The starting design is a nanobody that uses all three CDR loops to sit against a DUF1330 domain-containing protein from Sphingobium.

Target sequence: MPMPTTMVVHMRIHDSGWLREYSEAVPPLLAEYGAYSFSAGKQVHRLEGTAPPPDRIAVIEFPSREAVEAFMADERYQKYKHMREAGSSSQIFIYPNAVPARGFA

Starting nanobody: QVQLVESGGGLVQAGGSLKVSCAASGRTSSIQIMAWFRQAPGKEREFVSGIGRKGYARYADSVKGRFTISRDNTKNTVSLQMDSLKPEDTAVYYCAATTRPNVNIRLPSAYDYWGQGTQVTVSS

Co-folded model of the target and the binder:
Amino acid sequence: MPMPTTMVVHMRIHDSGWLREYSEAVPPLLAEYGAYSFSAGKQVHRLEGTAPPPDRIAVIEFPSREAVEAFMADERYQKYKHMREAGSSSQIFIYPNAVPARGFA
Amino acid sequence: QVQLVESGGGLVQAGGSLKVSCAASGRTSSIQIMAWFRQAPGKEREFVSGIGRKGYARYADSVKGRFTISRDNTKNTVSLQMDSLKPEDTAVYYCAATTRPNVNIRLPSAYDYWGQGTQVTVSS
């Protein structure tokens, strides 16, 4: 069975001129793959550690790793991927969802 | 506006199989996600399975490996093949659709359009 896969995006924004177009076009593309962003933070504060925080964190759930890979390869997304790469510094991580251990939920 | 009509419910013995289907009509080109929910007596409506336009599917843990969702974008239908049925699968099964991107698809509040439901009864 495919395992739901979480994508976490840490983003530092260098230029805001691309954000409106990106935010209008990408969510419908994500929805085609059954994905949705269930958390996005714009006021990121460092609680612990020495690394500077990103400007934004987004958390997106996909139905599977295969869905992540297909979305990232979608021809229609490539324009927006390039806009994000030019206008920001992003780190994107994925992991398969696991059943939370008791005591952590 | 979108209308959804379910079909295929019925009575089946435990271990058996059943297929329920849902036909969408109206402004179907705007539908992003189609899903199945179910509601047993005395329980809240719960997510069963959902599928986007590209055919990537999600399943509730309780049905993984037994149920298969499929979607035909040209016929605007979604189907749920239910195998290895158990008495606890007894419920009214509802087809649901949303046109909104970026919503939690496991929640009933994400869906603006609902069918009337079809009864599935699994006897022991």
């Amino acid at each position: 069975m495919p395992m739901p896969t979480t994508m976490v995006v840490h983003m530092r924004i260098h230029d805001s001129g691309w954000l409106r177009e990106y935010s209008e076009a990408v969510p419908p593309l994500l929805a085609e793959y059954g994905a949705y962003s269930f958390s996005a933070g714009k006021q990121v504060h460092r609680l612990e550690g020495t690394a500077p925080p990103p400007d934004r964190i987004a958390v997106i759930e996909f139905p599977s790793r295969e869905a992540v890979e297909a979305f990232m390869a979608d021809e229609r997304y490539q324009k927006y991927k390039h806009m994000r790469e030019a206008g920001s510094s992003s780190q994107i991580f994925i992991y398969p969802n696991a059943v939370p251990a008791r005591g952590f939920a | 506006q979108v209308q959804l009509v379910e079909s295929g419910g019925g009575l089946v013995q435990a271990g058996g199989s059943l297929k329920v289907s849902c036909a969408a009509s109206g402004r179907t080109s705007s539908i992003q996600i189609m899903a199945w929910f179910r509601q047993a007596p005395g329980k809240e409506r719960e997510f069963v399975s959902g599928i986007g336009r590209k055919g990537y599917a999600r399943y509730a843990d309780s049905v993984k490996g037994r149920f298969t969702i499929s979607r035909d974008n040209t016929k605007n239908t979604v189907s749920l093949q239910m195998d290895s049925l158990k008495p606890e699968d007894t419920a009214v099964y509802y087809c649901a659709a949303t046109t909104r991107p970026n919503v939690n698809i496991r929640l009933p509040s994400a869906y603006d359009y609902w069918g009337q439901g079809t009864q599935v009864t699994v006897s022991s």

Residues are numbered sequentially along each chain, not by an antibody scheme. The binder's CDR1 meets a target helix at Ala31. CDR2 hydrogen-bonds to the backbone of that helix at Glu32 and reaches across to Glu61, Pro63 and the helix bearing Ala67. CDR3 lies against the target's Pro27 and the strand residues Tyr36 and Ser37.

All structures and outcomes here are model predictions, untested by experiment. Each trial makes one replacement in the template, meaning the best design so far, and is compared with it.

## Trial 1: P101W

Q: What happens to binding if we go with P101W?

A: It is predicted to get much weaker. The binder's Pro101, in CDR3, rests against the target's helical Pro27. With tryptophan, the nanobody cannot be placed reliably. Added bulk or the loss of proline's backbone restraint could be responsible.

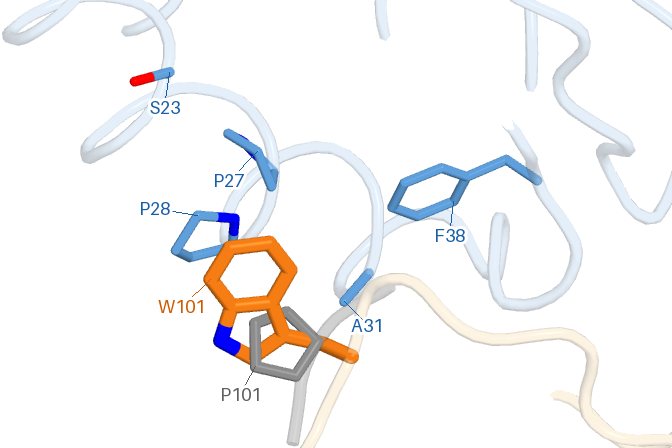
P101W near the target's Pro27 and Pro28, with the old side chain gray, the new one orange and target residues blue. Dashes in these pictures mark polar contacts in a single prediction; the text follows the consensus of the predictions, so the two can differ.

## Trial 2: Y56S

Q: Can you tell me whether Y56S improves or worsens binding?

A: It worsens predicted binding sharply. The binder's Tyr56, in CDR2, covers a patch formed by the target's Tyr33, Pro63, Glu66, Ala67 and Ala70. The serine variant has no dependable binding position, plausibly because such a small, polar side chain cannot cover this largely nonpolar surface.

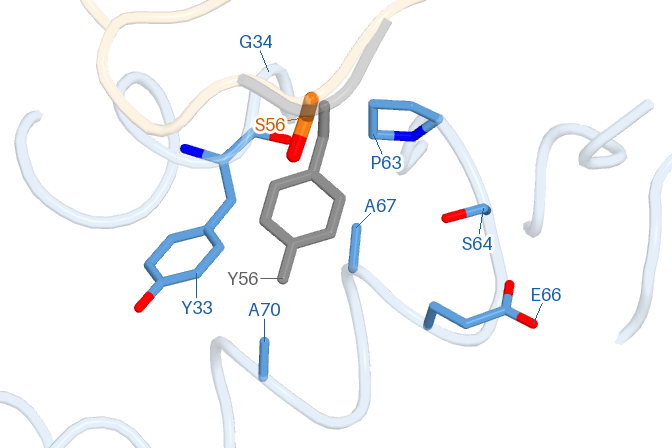
Y56S laid onto the template's pose, near the target's Tyr33, Pro63 and Ala67.

## Trial 3: R58F

Q: Is R58F expected to increase affinity for the target?

A: No; a large decrease is expected. The binder's Arg58, in CDR2, forms a salt bridge with the target's Glu61, hydrogen-bonds to the backbone of Gly34 and Glu61, and leans on Tyr36 and Pro63. Phenylalanine offers neither charge nor side-chain hydrogen bonds, which may be why the complex becomes uncertain.

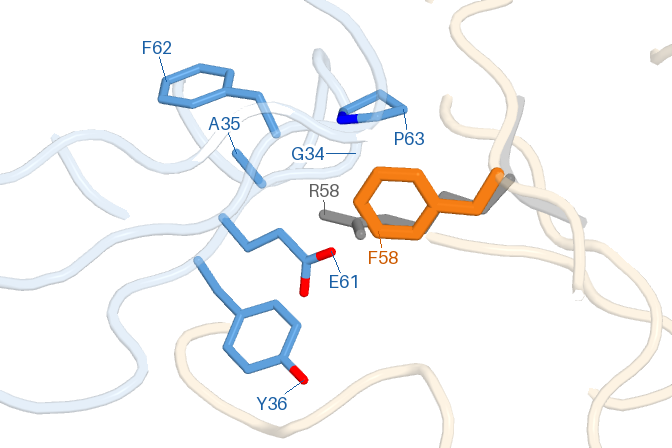
R58F with the target's Gly34, Tyr36, Glu61 and Pro63.

## Trial 4: Y56F

Q: Does Y56F compromise binding relative to the template?

A: No, it is a predicted improvement, and Y56F enters the template. The binder's Phe56 keeps tyrosine's contacts with the target's Tyr33, Pro63, Glu66, Ala67 and Ala70, so the contacts alone do not explain the gain. Possibly the patch prefers a ring without a hydroxyl, which is costly to remove from water.

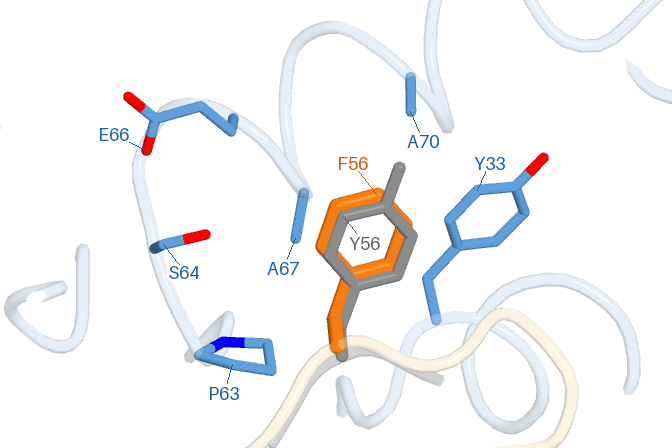
Y56F among the target's Tyr33, Pro63, Glu66, Ala67 and Ala70.

## Trial 5: A57M

Q: Is A57M likely to strengthen binding?

A: No, it is predicted to weaken it greatly. The binder's Ala57 only grazes the target's Pro63, and methionine leaves the docking unresolved. So light a contact explains little, though a longer side chain might disturb its CDR2 neighbours, Phe56 and Arg58.

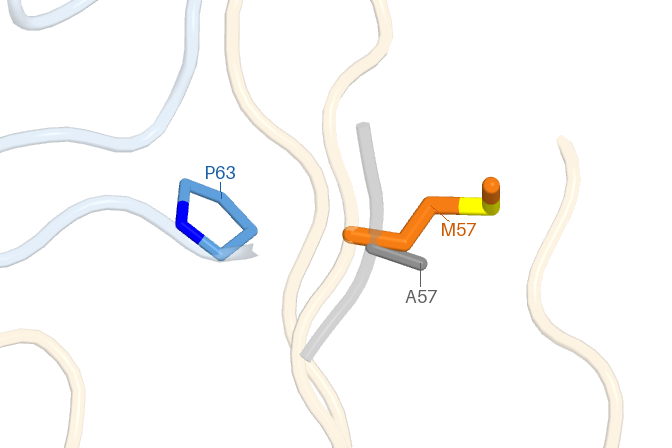
A57M laid onto the template's pose, beside the target's Pro63.

## Trial 6: R58G

Q: What happens to binding with R58G?

A: Modelled binding gets far weaker. The binder's Gly58 merely brushes the target's Pro63, and arginine's salt bridge to Glu61 and hydrogen bonds to the target backbone are gone. The binder's Phe56 also loses its hold on Pro63. Since both a large ring and no side chain fare badly, arginine's polar tip probably matters.

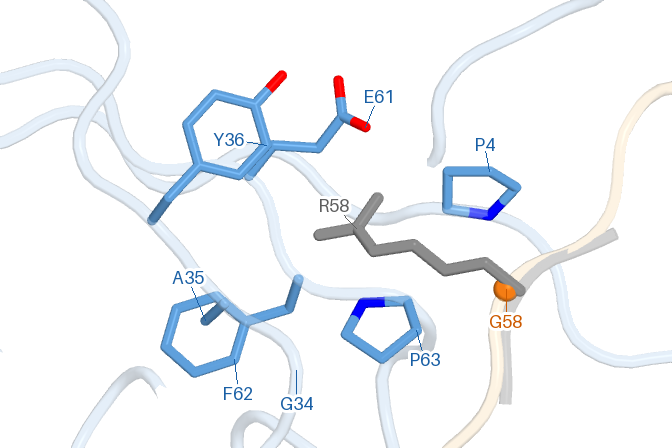
R58G with the target's Gly34, Glu61 and Pro63.

## Trial 7: R106Q

Q: Does R106Q improve or worsen binding?

A: It worsens it considerably in the prediction. The binder's Arg106, in CDR3, hydrogen-bonds to the target's Tyr36 and makes another salt bridge with Glu61. Glutamine, shorter and neutral, only skims both. Polarity without reach and positive charge appears insufficient here.

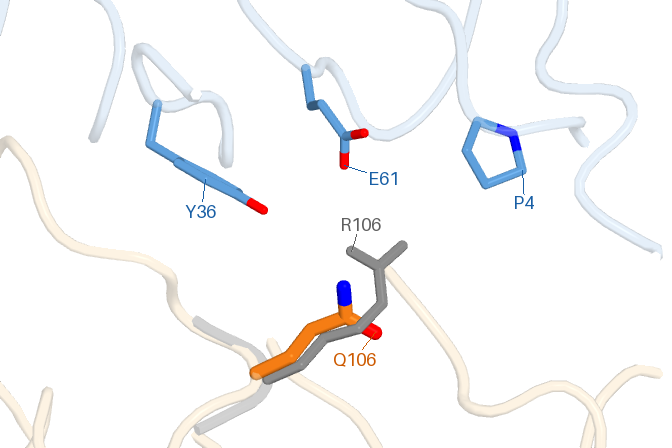
R106Q beside the target's Tyr36 and Glu61.

## Trial 8: N102H

Q: Is N102H expected to raise affinity?

A: No; a steep drop is expected. The binder's Asn102, in CDR3, nestles against the target's Ser37 and hydrogen-bonds to its backbone. With histidine, no trustworthy arrangement emerges. Its ring can form hydrogen bonds too, but may not fit the strand as the compact amide does.

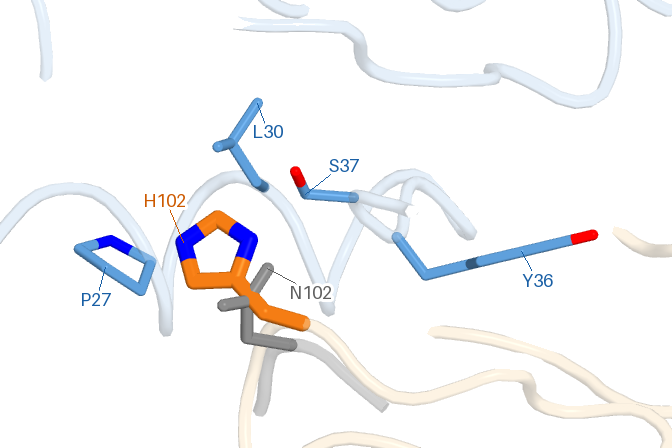
N102H near the target's Tyr36 and Ser37.

## Trial 9: F56I

Q: Does F56I compromise binding relative to the template?

A: Yes, it is predicted to compromise it severely. The binder's Phe56 spans the target patch from Tyr33 to Ala70, whereas isoleucine leaves the nanobody's placement in doubt. Both are hydrophobic, which suggests that the breadth of a flat ring counts as well.

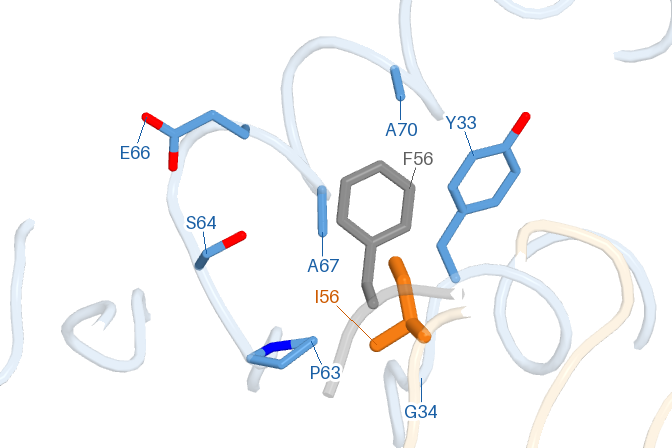
F56I with the target's Tyr33, Pro63, Glu66, Ala67 and Ala70.

## Trial 10: G52H

Q: Is G52H likely to strengthen binding?

A: No, predicted binding is much weaker. The binder's Gly52, in CDR2, lightly touches the target's Ala31, Glu32 and Gly34, where a helix gives way to a loop. The histidine variant finds no convincing fit, perhaps because this close approach leaves little room for a side chain.

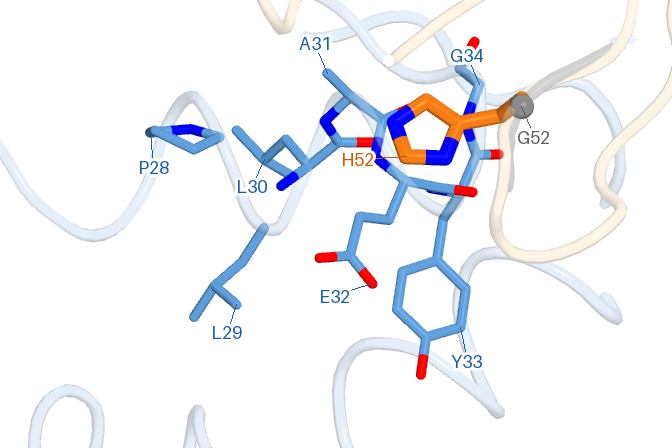
G52H laid onto the template's pose, near the target's Ala31, Glu32 and Gly34.

## Trial 11: Q32Y

Q: What happens to binding if we go with Q32Y?

A: It is predicted to improve, and Q32Y joins Y56F in the template. In CDR1, the binder's Gln32 rests on the target's Ala31, while tyrosine reaches Pro28 as well. The binder's Arg53 also gains a salt bridge to the target's Glu32. The broad ring probably suits the nonpolar proline and alanine on this helix face.

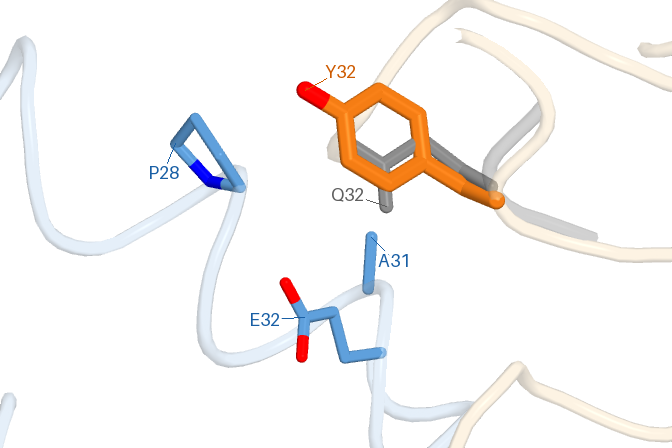
Q32Y against the target's Pro28, Ala31 and Glu32.

## Trial 12: I105P

Q: Can you tell me whether I105P improves or worsens binding?

A: It improves predicted binding, so I105P is carried forward too. In the template, the binder's Ile105 makes only glancing contact with the target's Gly34 and Tyr36. Proline settles against Tyr36, although the binder's Pro101 loses a contact with the target's Pro28. Proline rings often sit well on aromatic ones, and this one may also steady CDR3.

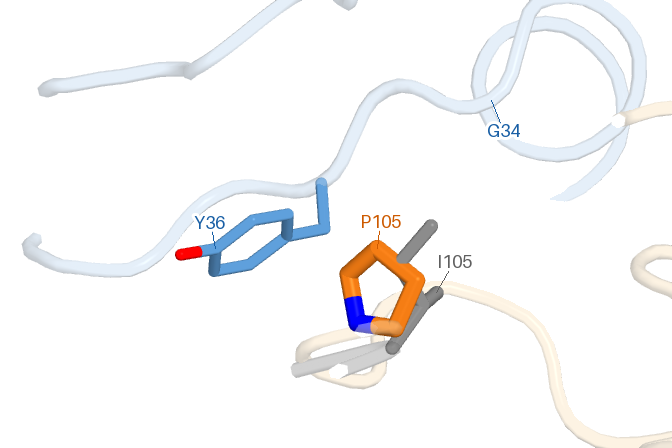
I105P beside the target's Gly34 and Tyr36.

## Trial 13: R106F

Q: Is R106F expected to increase affinity?

A: No; a decrease is expected. The binder's Phe106 lies against the target's Tyr36, and Pro101 regains contact with the target's Pro28. However, the salt bridge from position 106 to Glu61 disappears, as does the hydrogen bond from the binder's Asn104 to Tyr36. Nonpolar contact apparently cannot repay these losses.

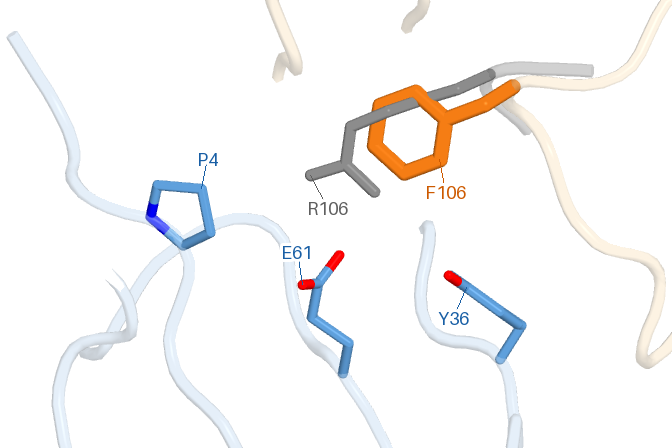
R106F with the target's Tyr36 and Glu61.

## Trial 14: G52W

Q: Does G52W compromise binding relative to the template?

A: Yes, heavily, according to the prediction. Where the binder's Gly52 just brushes the target's Ala31 and Glu32, tryptophan presses on Gly34. The binder's Tyr32 loses contact with the target's Pro28 and Glu32, and Arg53 loses its backbone hydrogen bond to Glu32. The bulky ring seems to lever the loops off the helix.

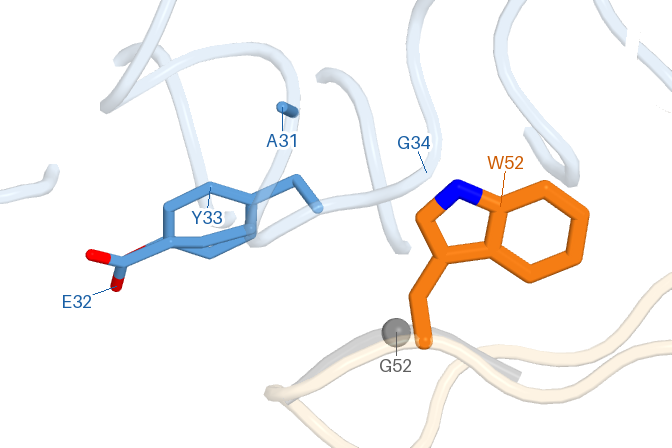
G52W near the target's Ala31, Glu32, Tyr33 and Gly34.

## Trial 15: G52N

Q: Is G52N likely to strengthen binding?

A: No, it is predicted to weaken it. Unlike glycine, the binder's Asn52 sits firmly against the target's Glu32, Tyr33 and Gly34 and hydrogen-bonds to the Tyr33 backbone. The binder's Tyr59 gains contact with the target's Met1 and Pro2, but Asn102 no longer rests against Ser37. Even a modest side chain may shift the overall fit, so added contacts need not help.

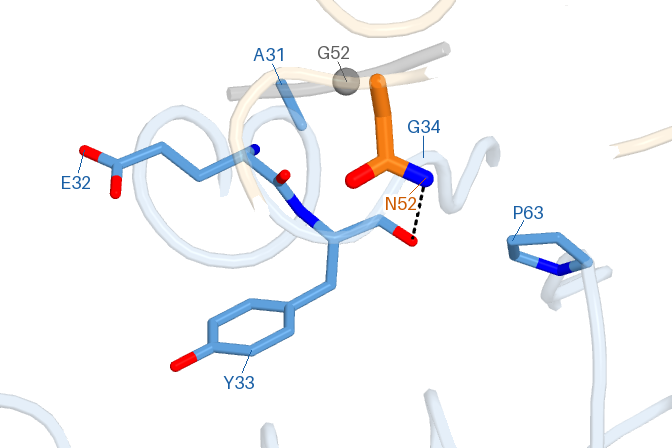
G52N with the target's Glu32, Tyr33 and Gly34.

## Trial 16: R53K

Q: What happens to binding with R53K?

A: Predicted binding is roughly unchanged, and the template keeps arginine. At this CDR2 position, lysine likewise lies against the target's Glu32 and preserves the hydrogen bond between the two backbones, which needs no particular side chain.

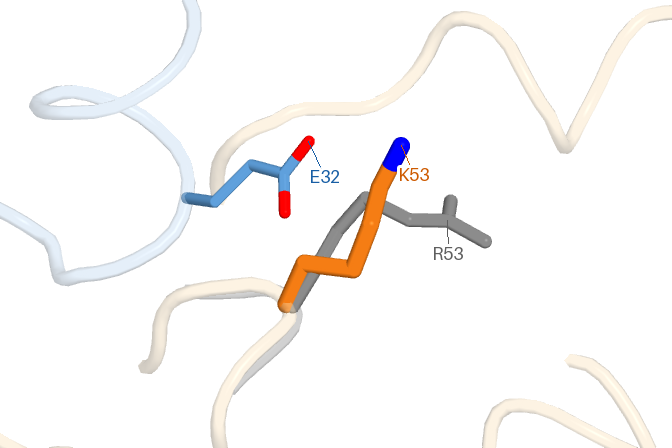
R53K beside the target's Glu32.

## Trial 17: R53M

Q: Does R53M improve or worsen binding?

A: Neither; it looks neutral in the prediction, and arginine stays. The binder's Met53 keeps the same contact and backbone hydrogen bond with the target's Glu32 despite being uncharged. Positive charge therefore seems dispensable here, and the salt bridge seen with Q32Y may contribute little.

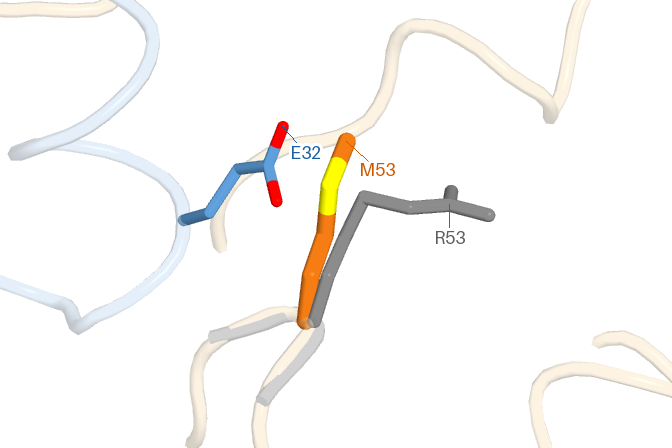
R53M beside the target's Glu32.

## Trial 18: F56I

Q: Is F56I expected to increase affinity now that the template includes Q32Y and I105P?

A: No; a large decrease is again expected. This time the contacts can be read: the binder's Ile56 retains the target's Tyr33, Pro63 and Ala67 but loses Glu66 and Ala70. A branched side chain apparently covers less of that helix than the ring does.

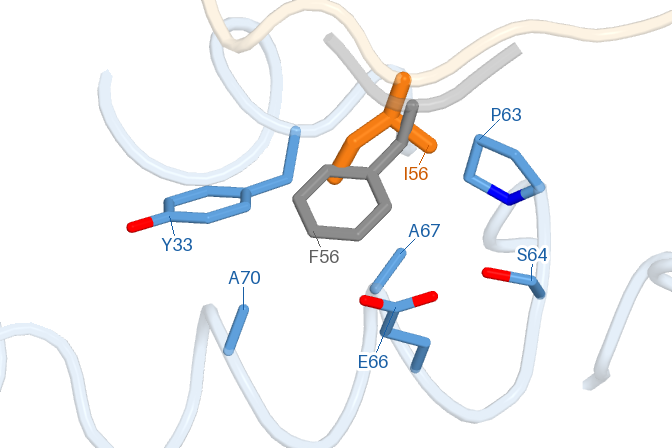
F56I among the target's Tyr33, Pro63, Glu66, Ala67 and Ala70.

## The resulting design

The best design carries Q32Y/Y56F/I105P. It is predicted to bind far better than the starting nanobody, and its interface is modelled with confidence.

Final nanobody: QVQLVESGGGLVQAGGSLKVSCAASGRTSSIYIMAWFRQAPGKEREFVSGIGRKGFARYADSVKGRFTISRDNTKNTVSLQMDSLKPEDTAVYYCAATTRPNVNPRLPSAYDYWGQGTQVTVSS

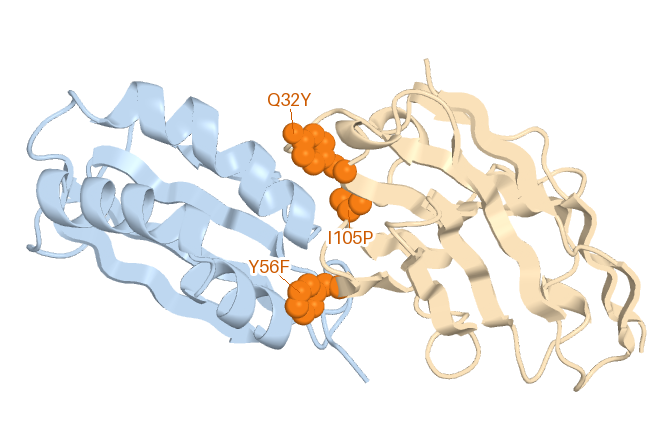
The whole final complex, with the target pale blue, the binder pale orange and the side chains that differ from the start as orange spheres.

## What this target wants

The predictions favor an aromatic ring at binder position 56, over the target's Tyr33, Pro63 and the Glu66 to Ala70 stretch. Phenylalanine does better than tyrosine, while serine and isoleucine do far worse. They also favor tyrosine at binder position 32, against the target's Pro28 and Ala31, and proline at 105, against Tyr36.

Around the target's Glu61, they favor arginine at both binder positions 58 and 106, where every uncharged replacement tried loses ground. Binder position 53 is more tolerant: arginine, lysine and methionine all preserve its backbone bond to the target's Glu32.

Elsewhere, the predictions favor keeping the binder's compact residues: Gly52 beside the end of the target helix, Ala57 near Pro63, Pro101 against Pro27 and Asn102 against Ser37. Only one alternative was tried at each of the last three. The changes to avoid are added bulk at these spots, loss of the ring at 56 and loss of either positive charge facing Glu61.